# Refining a minibinder against GP46

The surface that this 69-residue minibinder covers on GP46, from Alteromonadales, is rich in aspartate and glutamate, with aromatic and other nonpolar side chains among them. The binder meets it with two helices and loops near both ends of its chain.

Target sequence: MNIQPETVTRDQHGFWTHSQLPYWDEGTTWADATKWFTAQNLALHLDQFEDSAPEELQDAWFEQGECNCSQWQPSCHAHGAFLISIHDTEDGPIAMFAAPITTDKAL

Starting binder: RRRAVLSEAEYEEFMERVREIRMEVYRRRGGRSKEEVREEASRRILEAAADYGLDDYFLFARLRRRLLQ

All structures and binding effects described here are computed predictions, not measurements. Each round applies several replacements together to the working design, the best so far, so no outcome can be assigned to one alone.

## Round 1: R22→Y + Y26→M + R62→W

Binder R22 and R62 form salt bridges with target D88, while binder Y26 rests against target F62 and E63 and hydrogen-bonds to D59. The replacements are predicted to destabilize the complex greatly and are discarded. No reliable pose emerges; the new rings may fit poorly, or the ring at 26 may be missed.

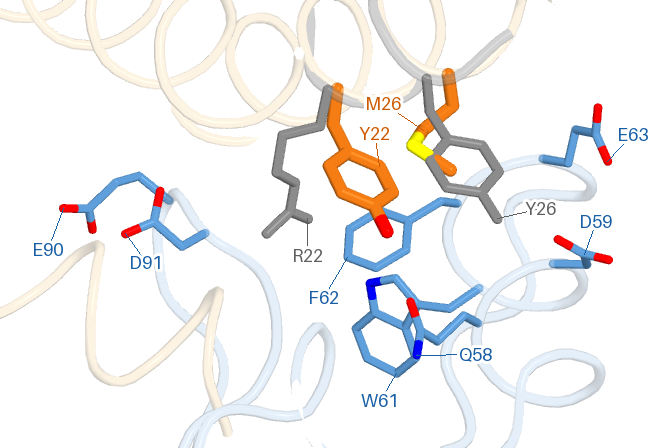
R22→Y + Y26→M on the earlier pose, with old side chains gray, new ones orange, and target residues including D59, F62 and E63 blue. Throughout, dashed lines are the polar contacts of just the one model drawn; some don't hold up in repeat predictions, and the text doesn't count them.

## Round 2: Y26→L + R38→H + F58→Y

Binder Y26 lies against target F62, R38 pairs with target E50 and D51, and F58 touches target E90. This variant ranks lower and is dropped. Its placement is uncertain, but a short, mostly neutral histidine probably cannot reproduce arginine's salt bridges.

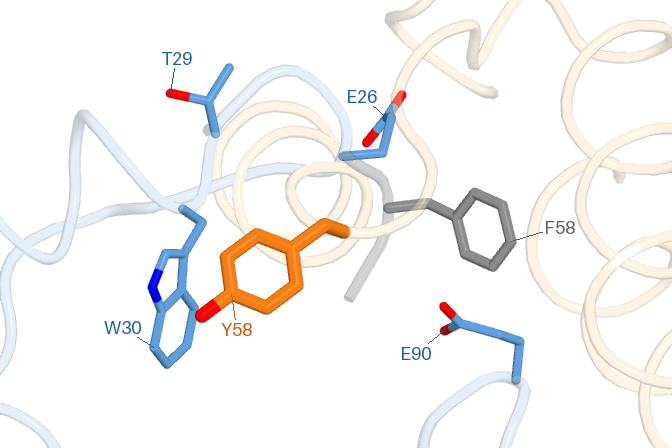
F58→Y on the earlier pose, near target E26, W30 and E90.

## Round 3: R29→K + A61→E + R62→Q

Binder R29 and R62 pair with target E63 and D88, respectively, and A61 grazes target D25 and E26. The set is predicted to be damaging, so the starting design stays. The model gives no dependable pose, though glutamate at 61 may be too large, or repelled by those acids.

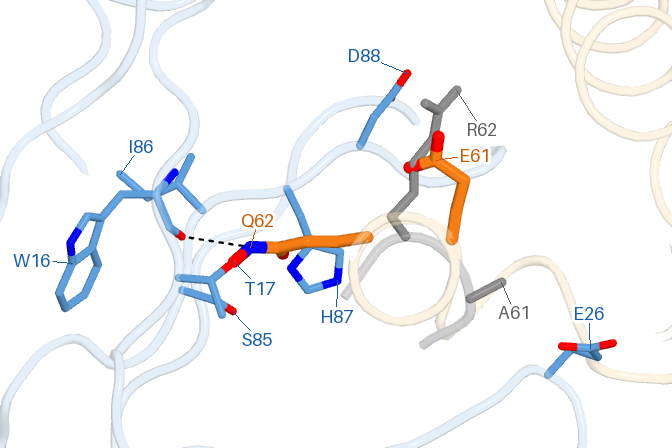
A61→E + R62→Q near target E26, H87 and D88.

## Round 4: R19→K + Y57→K + L63→P

Binder R19 skims target C67 and D88, Y57 contacts target E26 and T29, and L63 sits against target W24, H87 and M96. The variant ranks higher and becomes the working design.

In the first helix, K19 contacts target G65 and C67 and hydrogen-bonds to the G65 backbone. In the C-terminal loop, K57 has no stable partner, while P63 still touches target H87. The new bond and a stiffer loop may outweigh losses that include binder R22's salt bridge to target D88.

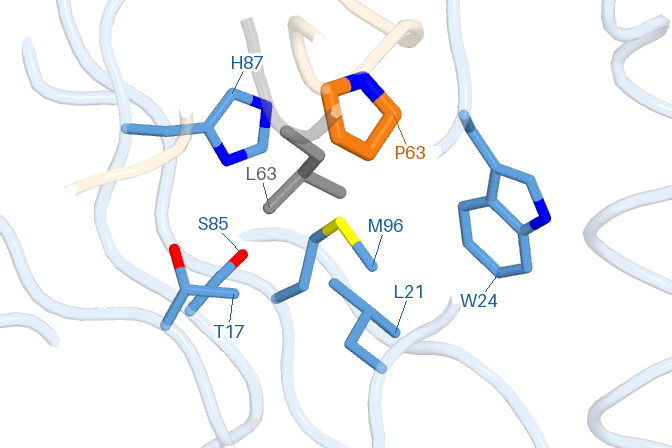
L63→P near target W24, H87 and M96.

## Round 5: F14→H + R22→H

In the first helix, F14 touches target E90, while R22 now pairs with target E50 and D91 and leans on F62. The histidines are expected to enhance affinity, and both are kept.

The binder shifts, with H14 hydrogen-bonding to target E90 and H22 to that residue's backbone, still against target F62. Histidine offers both a flat ring and a hydrogen-bond donor, which plausibly suits this partly aromatic, partly acidic patch.

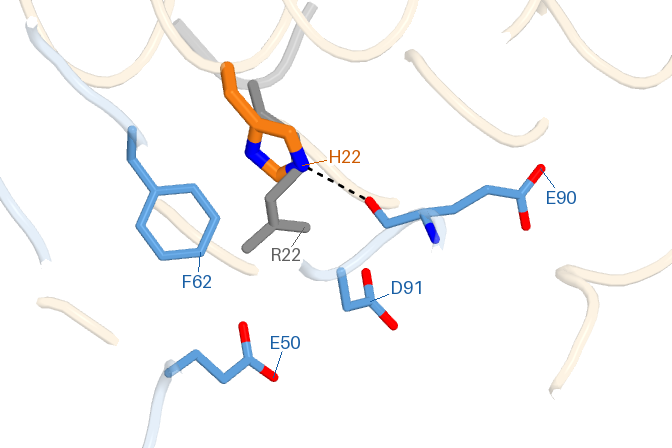
R22→H among target E50, F62, E90 and D91.

## Round 6: V5→A + F58→S + L59→P

Binder V5 brushes target D25 through G27, F58 lies against target E26 and E90, and L59 contacts target W30. These loop replacements are predicted to stabilize the complex and carry forward.

A5 settles against target D25, and S58 adds a hydrogen bond to the backbone of target E26. P59 retains a backbone bond to target H87, while binder F60 picks up target W30. Serine probably suits these polar surroundings better than phenylalanine, and proline may steady the loop.

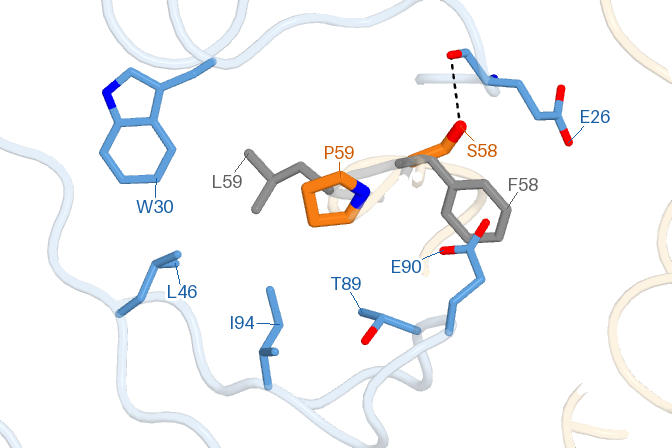
F58→S + L59→P near target E26, W30 and E90.

## Round 7: L6→S + K57→Y

Binder L6 holds target E26 through packing and a backbone hydrogen bond, and K57 now forms a salt bridge with target D91. The pair is expected to reduce affinity and is set aside. In a shifted pose, Y57 hydrogen-bonds to target E90, but the salt bridge is gone and S6 has no lasting contact. Either loss could contribute.

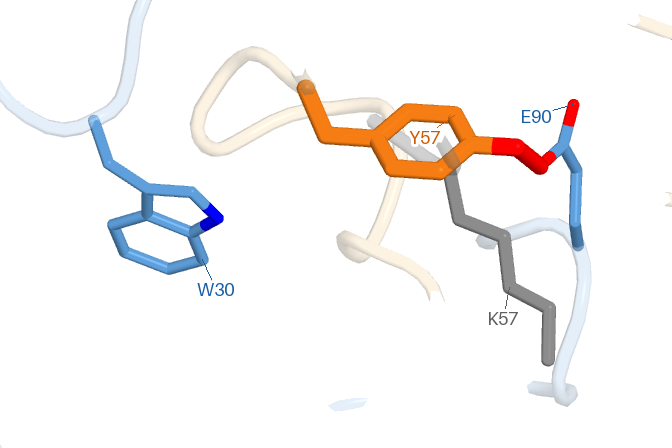
K57→Y near target W30 and E90, with the old binder overlaid on the new pose.

## Round 8: I45→L + R66→L + L68→D

I45, in the binder's second helix, touches target E90; R66 and L68 in its tail have no regular partners. The variant ranks far lower and is dropped. L45 scarcely reaches target E90, and both tail positions remain unengaged. These small contact changes hardly explain the drop, though losing positive charge near an acidic target may matter.

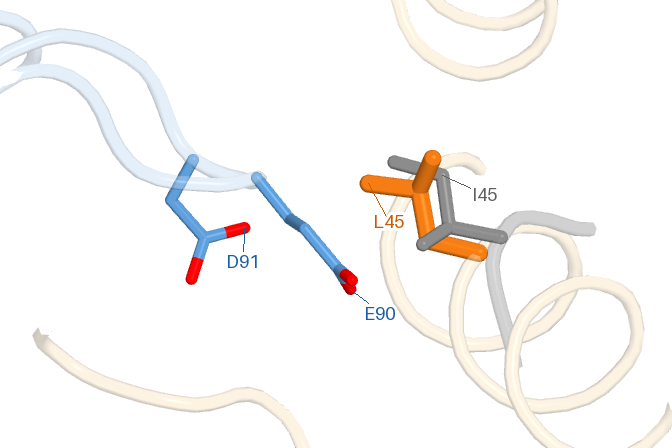
I45→L beside target E90 and D91.

## Round 9: L54→V + R62→K + L68→R

Binder L54 touches target E26, R62 pairs with that glutamate and bonds to the backbone of target W24, and L68 is free. The replacements are predicted to be tolerated, without clear gain, so the working design stays. K62 keeps the salt bridge but loses the backbone bond, and V54 loses contact. New contacts from binder R3 and Y11 to target E26 may compensate.

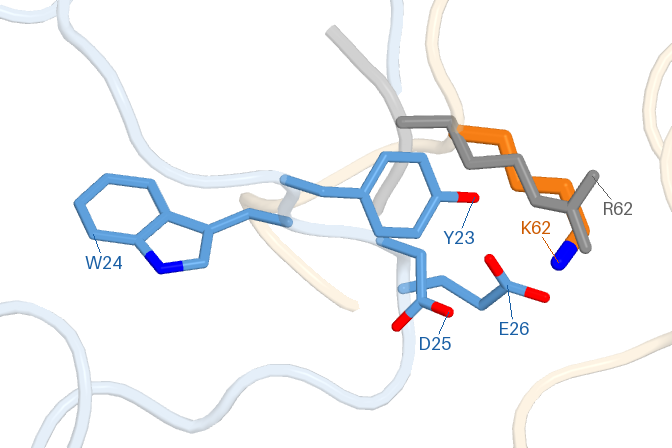
R62→K beside target W24, D25 and E26.

## Round 10: I45→M + P63→A

Binder I45 meets target E90, while P63 rests on target L21 and H87 and bonds through its backbone to T17. The change is predicted to be severely damaging and is discarded. No convincing pose results; alanine may loosen the loop, or methionine may fit less well than branched isoleucine.

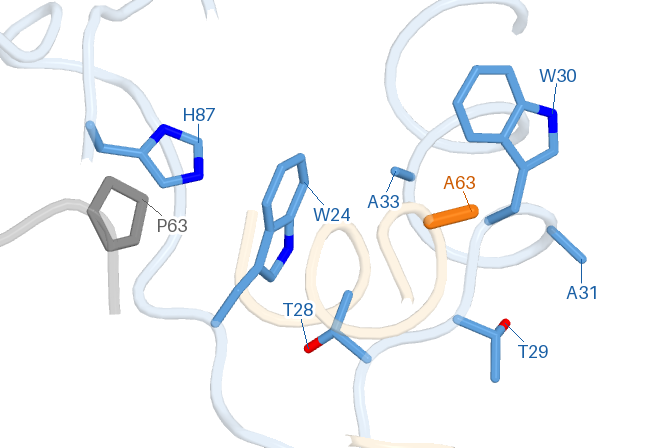
P63→A on the earlier pose, with target W24, W30 and H87.

## Round 11: A5→R + L6→H

Binder A5 and L6 lie against target D25 and E26, respectively. A large loss of affinity is predicted, and neither replacement is kept. The binding geometry is unresolved, but losing leucine's fit may cost more than an added positive charge returns.

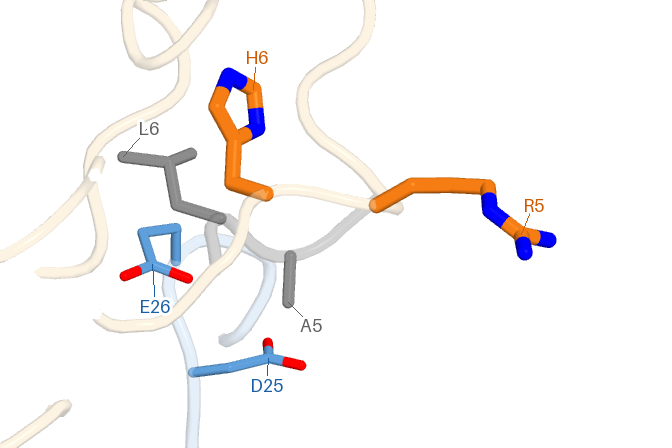
A5→R + L6→H on the earlier pose, beside target D25 and E26.

## Round 12: M23→N + R29→H + A61→R

Binder M23 contacts target Q64 and G65 and shares a backbone bond with F62. Binder R29 pairs with target E63, and A61 sits against target D25 and E26. Ranking far lower, this variant is dropped. Without a trustworthy pose, a lost salt bridge and crowding at 61 are only possible explanations.

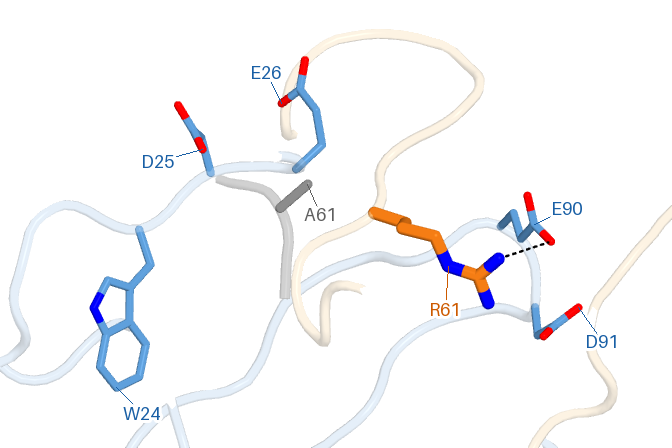
A61→R near target W24, D25 and E26.

## Round 13: L6→T + R29→H + K57→R

Binder L6 grips target E26, while R29 and K57 pair with target E63 and D91. The set is predicted to destabilize the complex strongly and is rejected. Its pose is uncertain, but losing L6 or R29 has accompanied earlier setbacks, suggesting that at least one matters.

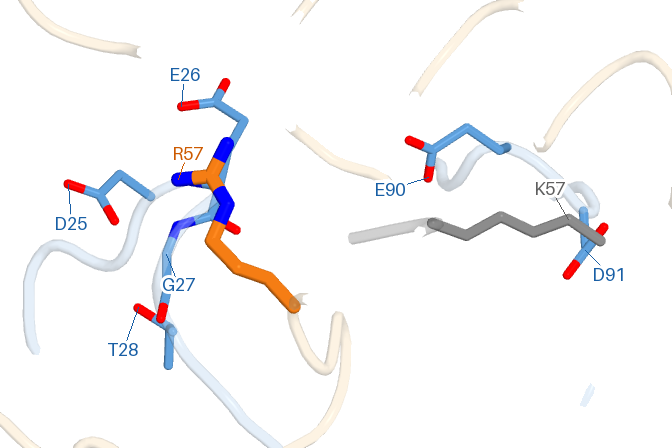
K57→R on the earlier pose, near target E26, E90 and D91.

## Round 14: I45→H + A61→N

Binder I45 rests against target E90, and A61 against target D25 and E26. These replacements are expected to reduce affinity sharply, leaving the working design unchanged. No clear arrangement emerges; both sites may depend more on shape than on added polar groups.

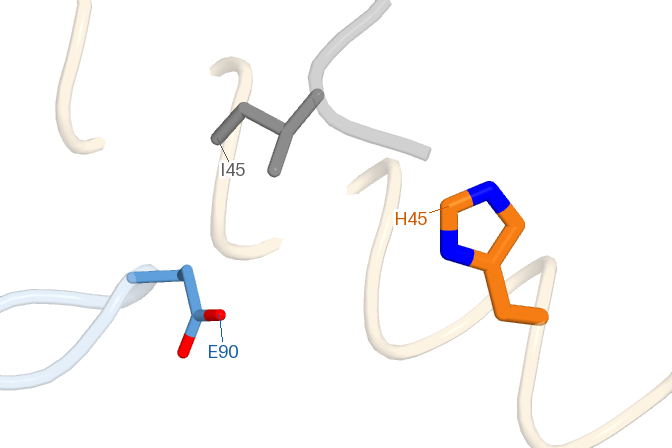
I45→H on the earlier pose, beside target E90.

## Round 15: I45→V + R62→K + R64→M

Binder I45 contacts target E90, R62 engages target W24 and E26, and R64 just reaches target F15. The combination ranks far lower and is not kept. V45 preserves its contact, but K62 loses both partners and binder R29's salt bridge disappears. Since K62 appears in the tolerated set of round 9, the other replacements or the combination seem likelier causes.

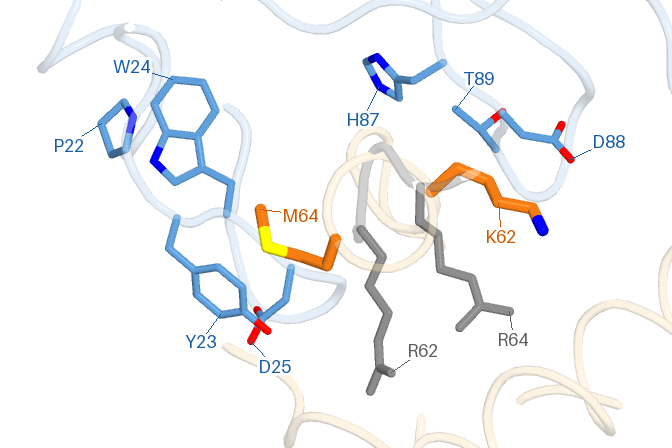
R62→K + R64→M near target W24, D25 and T89, with the old binder overlaid on the new pose.

## Round 16: R38→Q + F60→Y + R65→M

Binder R38 pairs with target E50 and D51, and R65 with target D11. Binder F60 nestles among target residues including W24, W30, A33, L44 and M96. The replacements are predicted to be highly damaging and are discarded. No pose is reliable, but removing salt bridges and pushing a hydroxyl into a largely nonpolar pocket could both be costly.

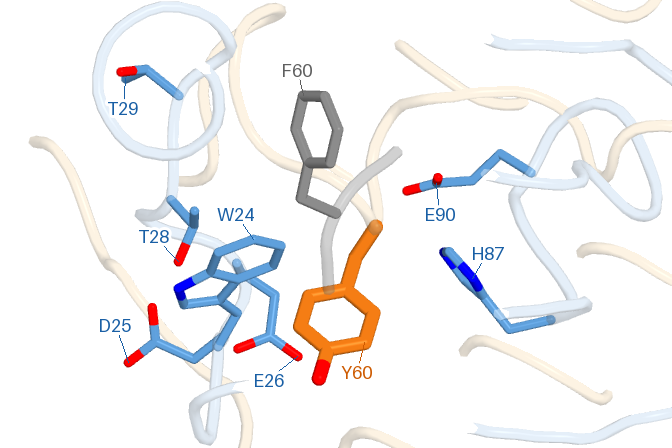
F60→Y on the earlier pose, near target W24, T28 and T29.

## Round 17: Y26→F + D56→R + R62→Q

Binder Y26 lies against target F62 and E63, D56 has no consistent partner, and R62 engages target W24 and E26. The set is predicted to be advantageous and is adopted.

F26 keeps the same contacts without a hydroxyl. Q62 gives up the salt bridge but retains the backbone bond to target W24, hydrogen-bonds to T17 and contacts Y23 and H87. R56 only grazes target T29, so any benefit there may come from charge. Q62 also appears in round 3's lower-ranking set, a reminder that a group's outcome is no verdict on each member.

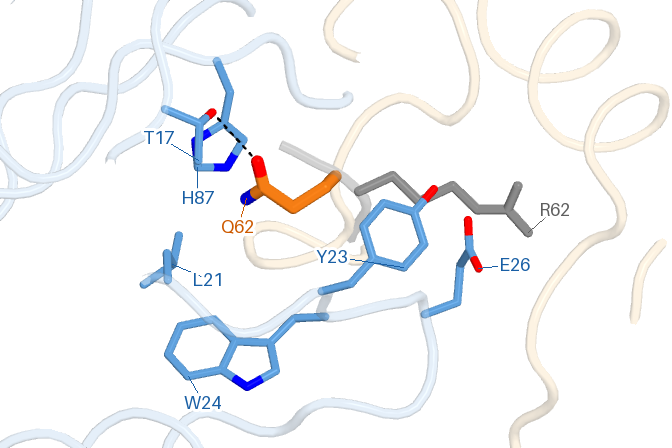
R62→Q among target T17, Y23, W24 and H87.

## What GP46 wants from a binder

The best design combines rounds 4, 5, 6 and 17. It ranks far higher than the start, with a confidently predicted interface.

Final binder: RRRAALSEAEYEEHMERVKEIHMEVFRRRGGRSKEEVREEASRRILEAAADYGLDRKSPFAQPRRRLLQ

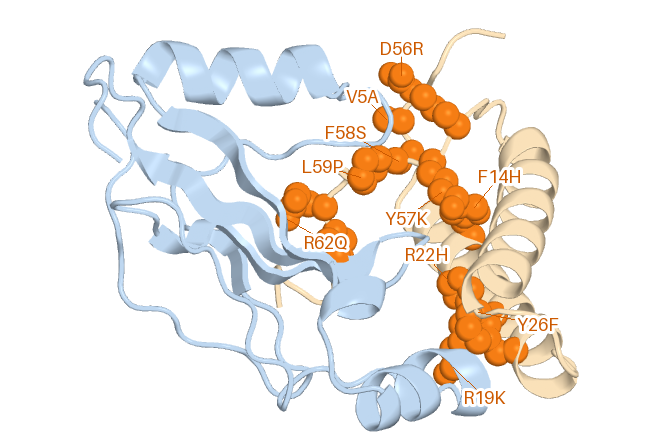
The final complex, with the target pale blue, the binder pale orange and side chains that differ from the start as orange spheres.

The predictions favor a binder loop that places phenylalanine at 60 in the target's nonpolar pocket, with small residues at 58 and 61, prolines at 59 and 63, and a hydrogen-bonding side chain at 62. Along the first helix, they favor histidines at 14 and 22 facing target E90, lysine at 19, and an aromatic ring at 26 against target F62. Positive side chains at 29, 38 and 57 complement the target's acids, while leucine at 6 and isoleucine at 45 fit against its glutamates.

Although no replacement is tested alone, the predictions argue against enlarging binder A61, adding a hydroxyl to F60, replacing L6 or I45, or removing the charges at 29 and 38.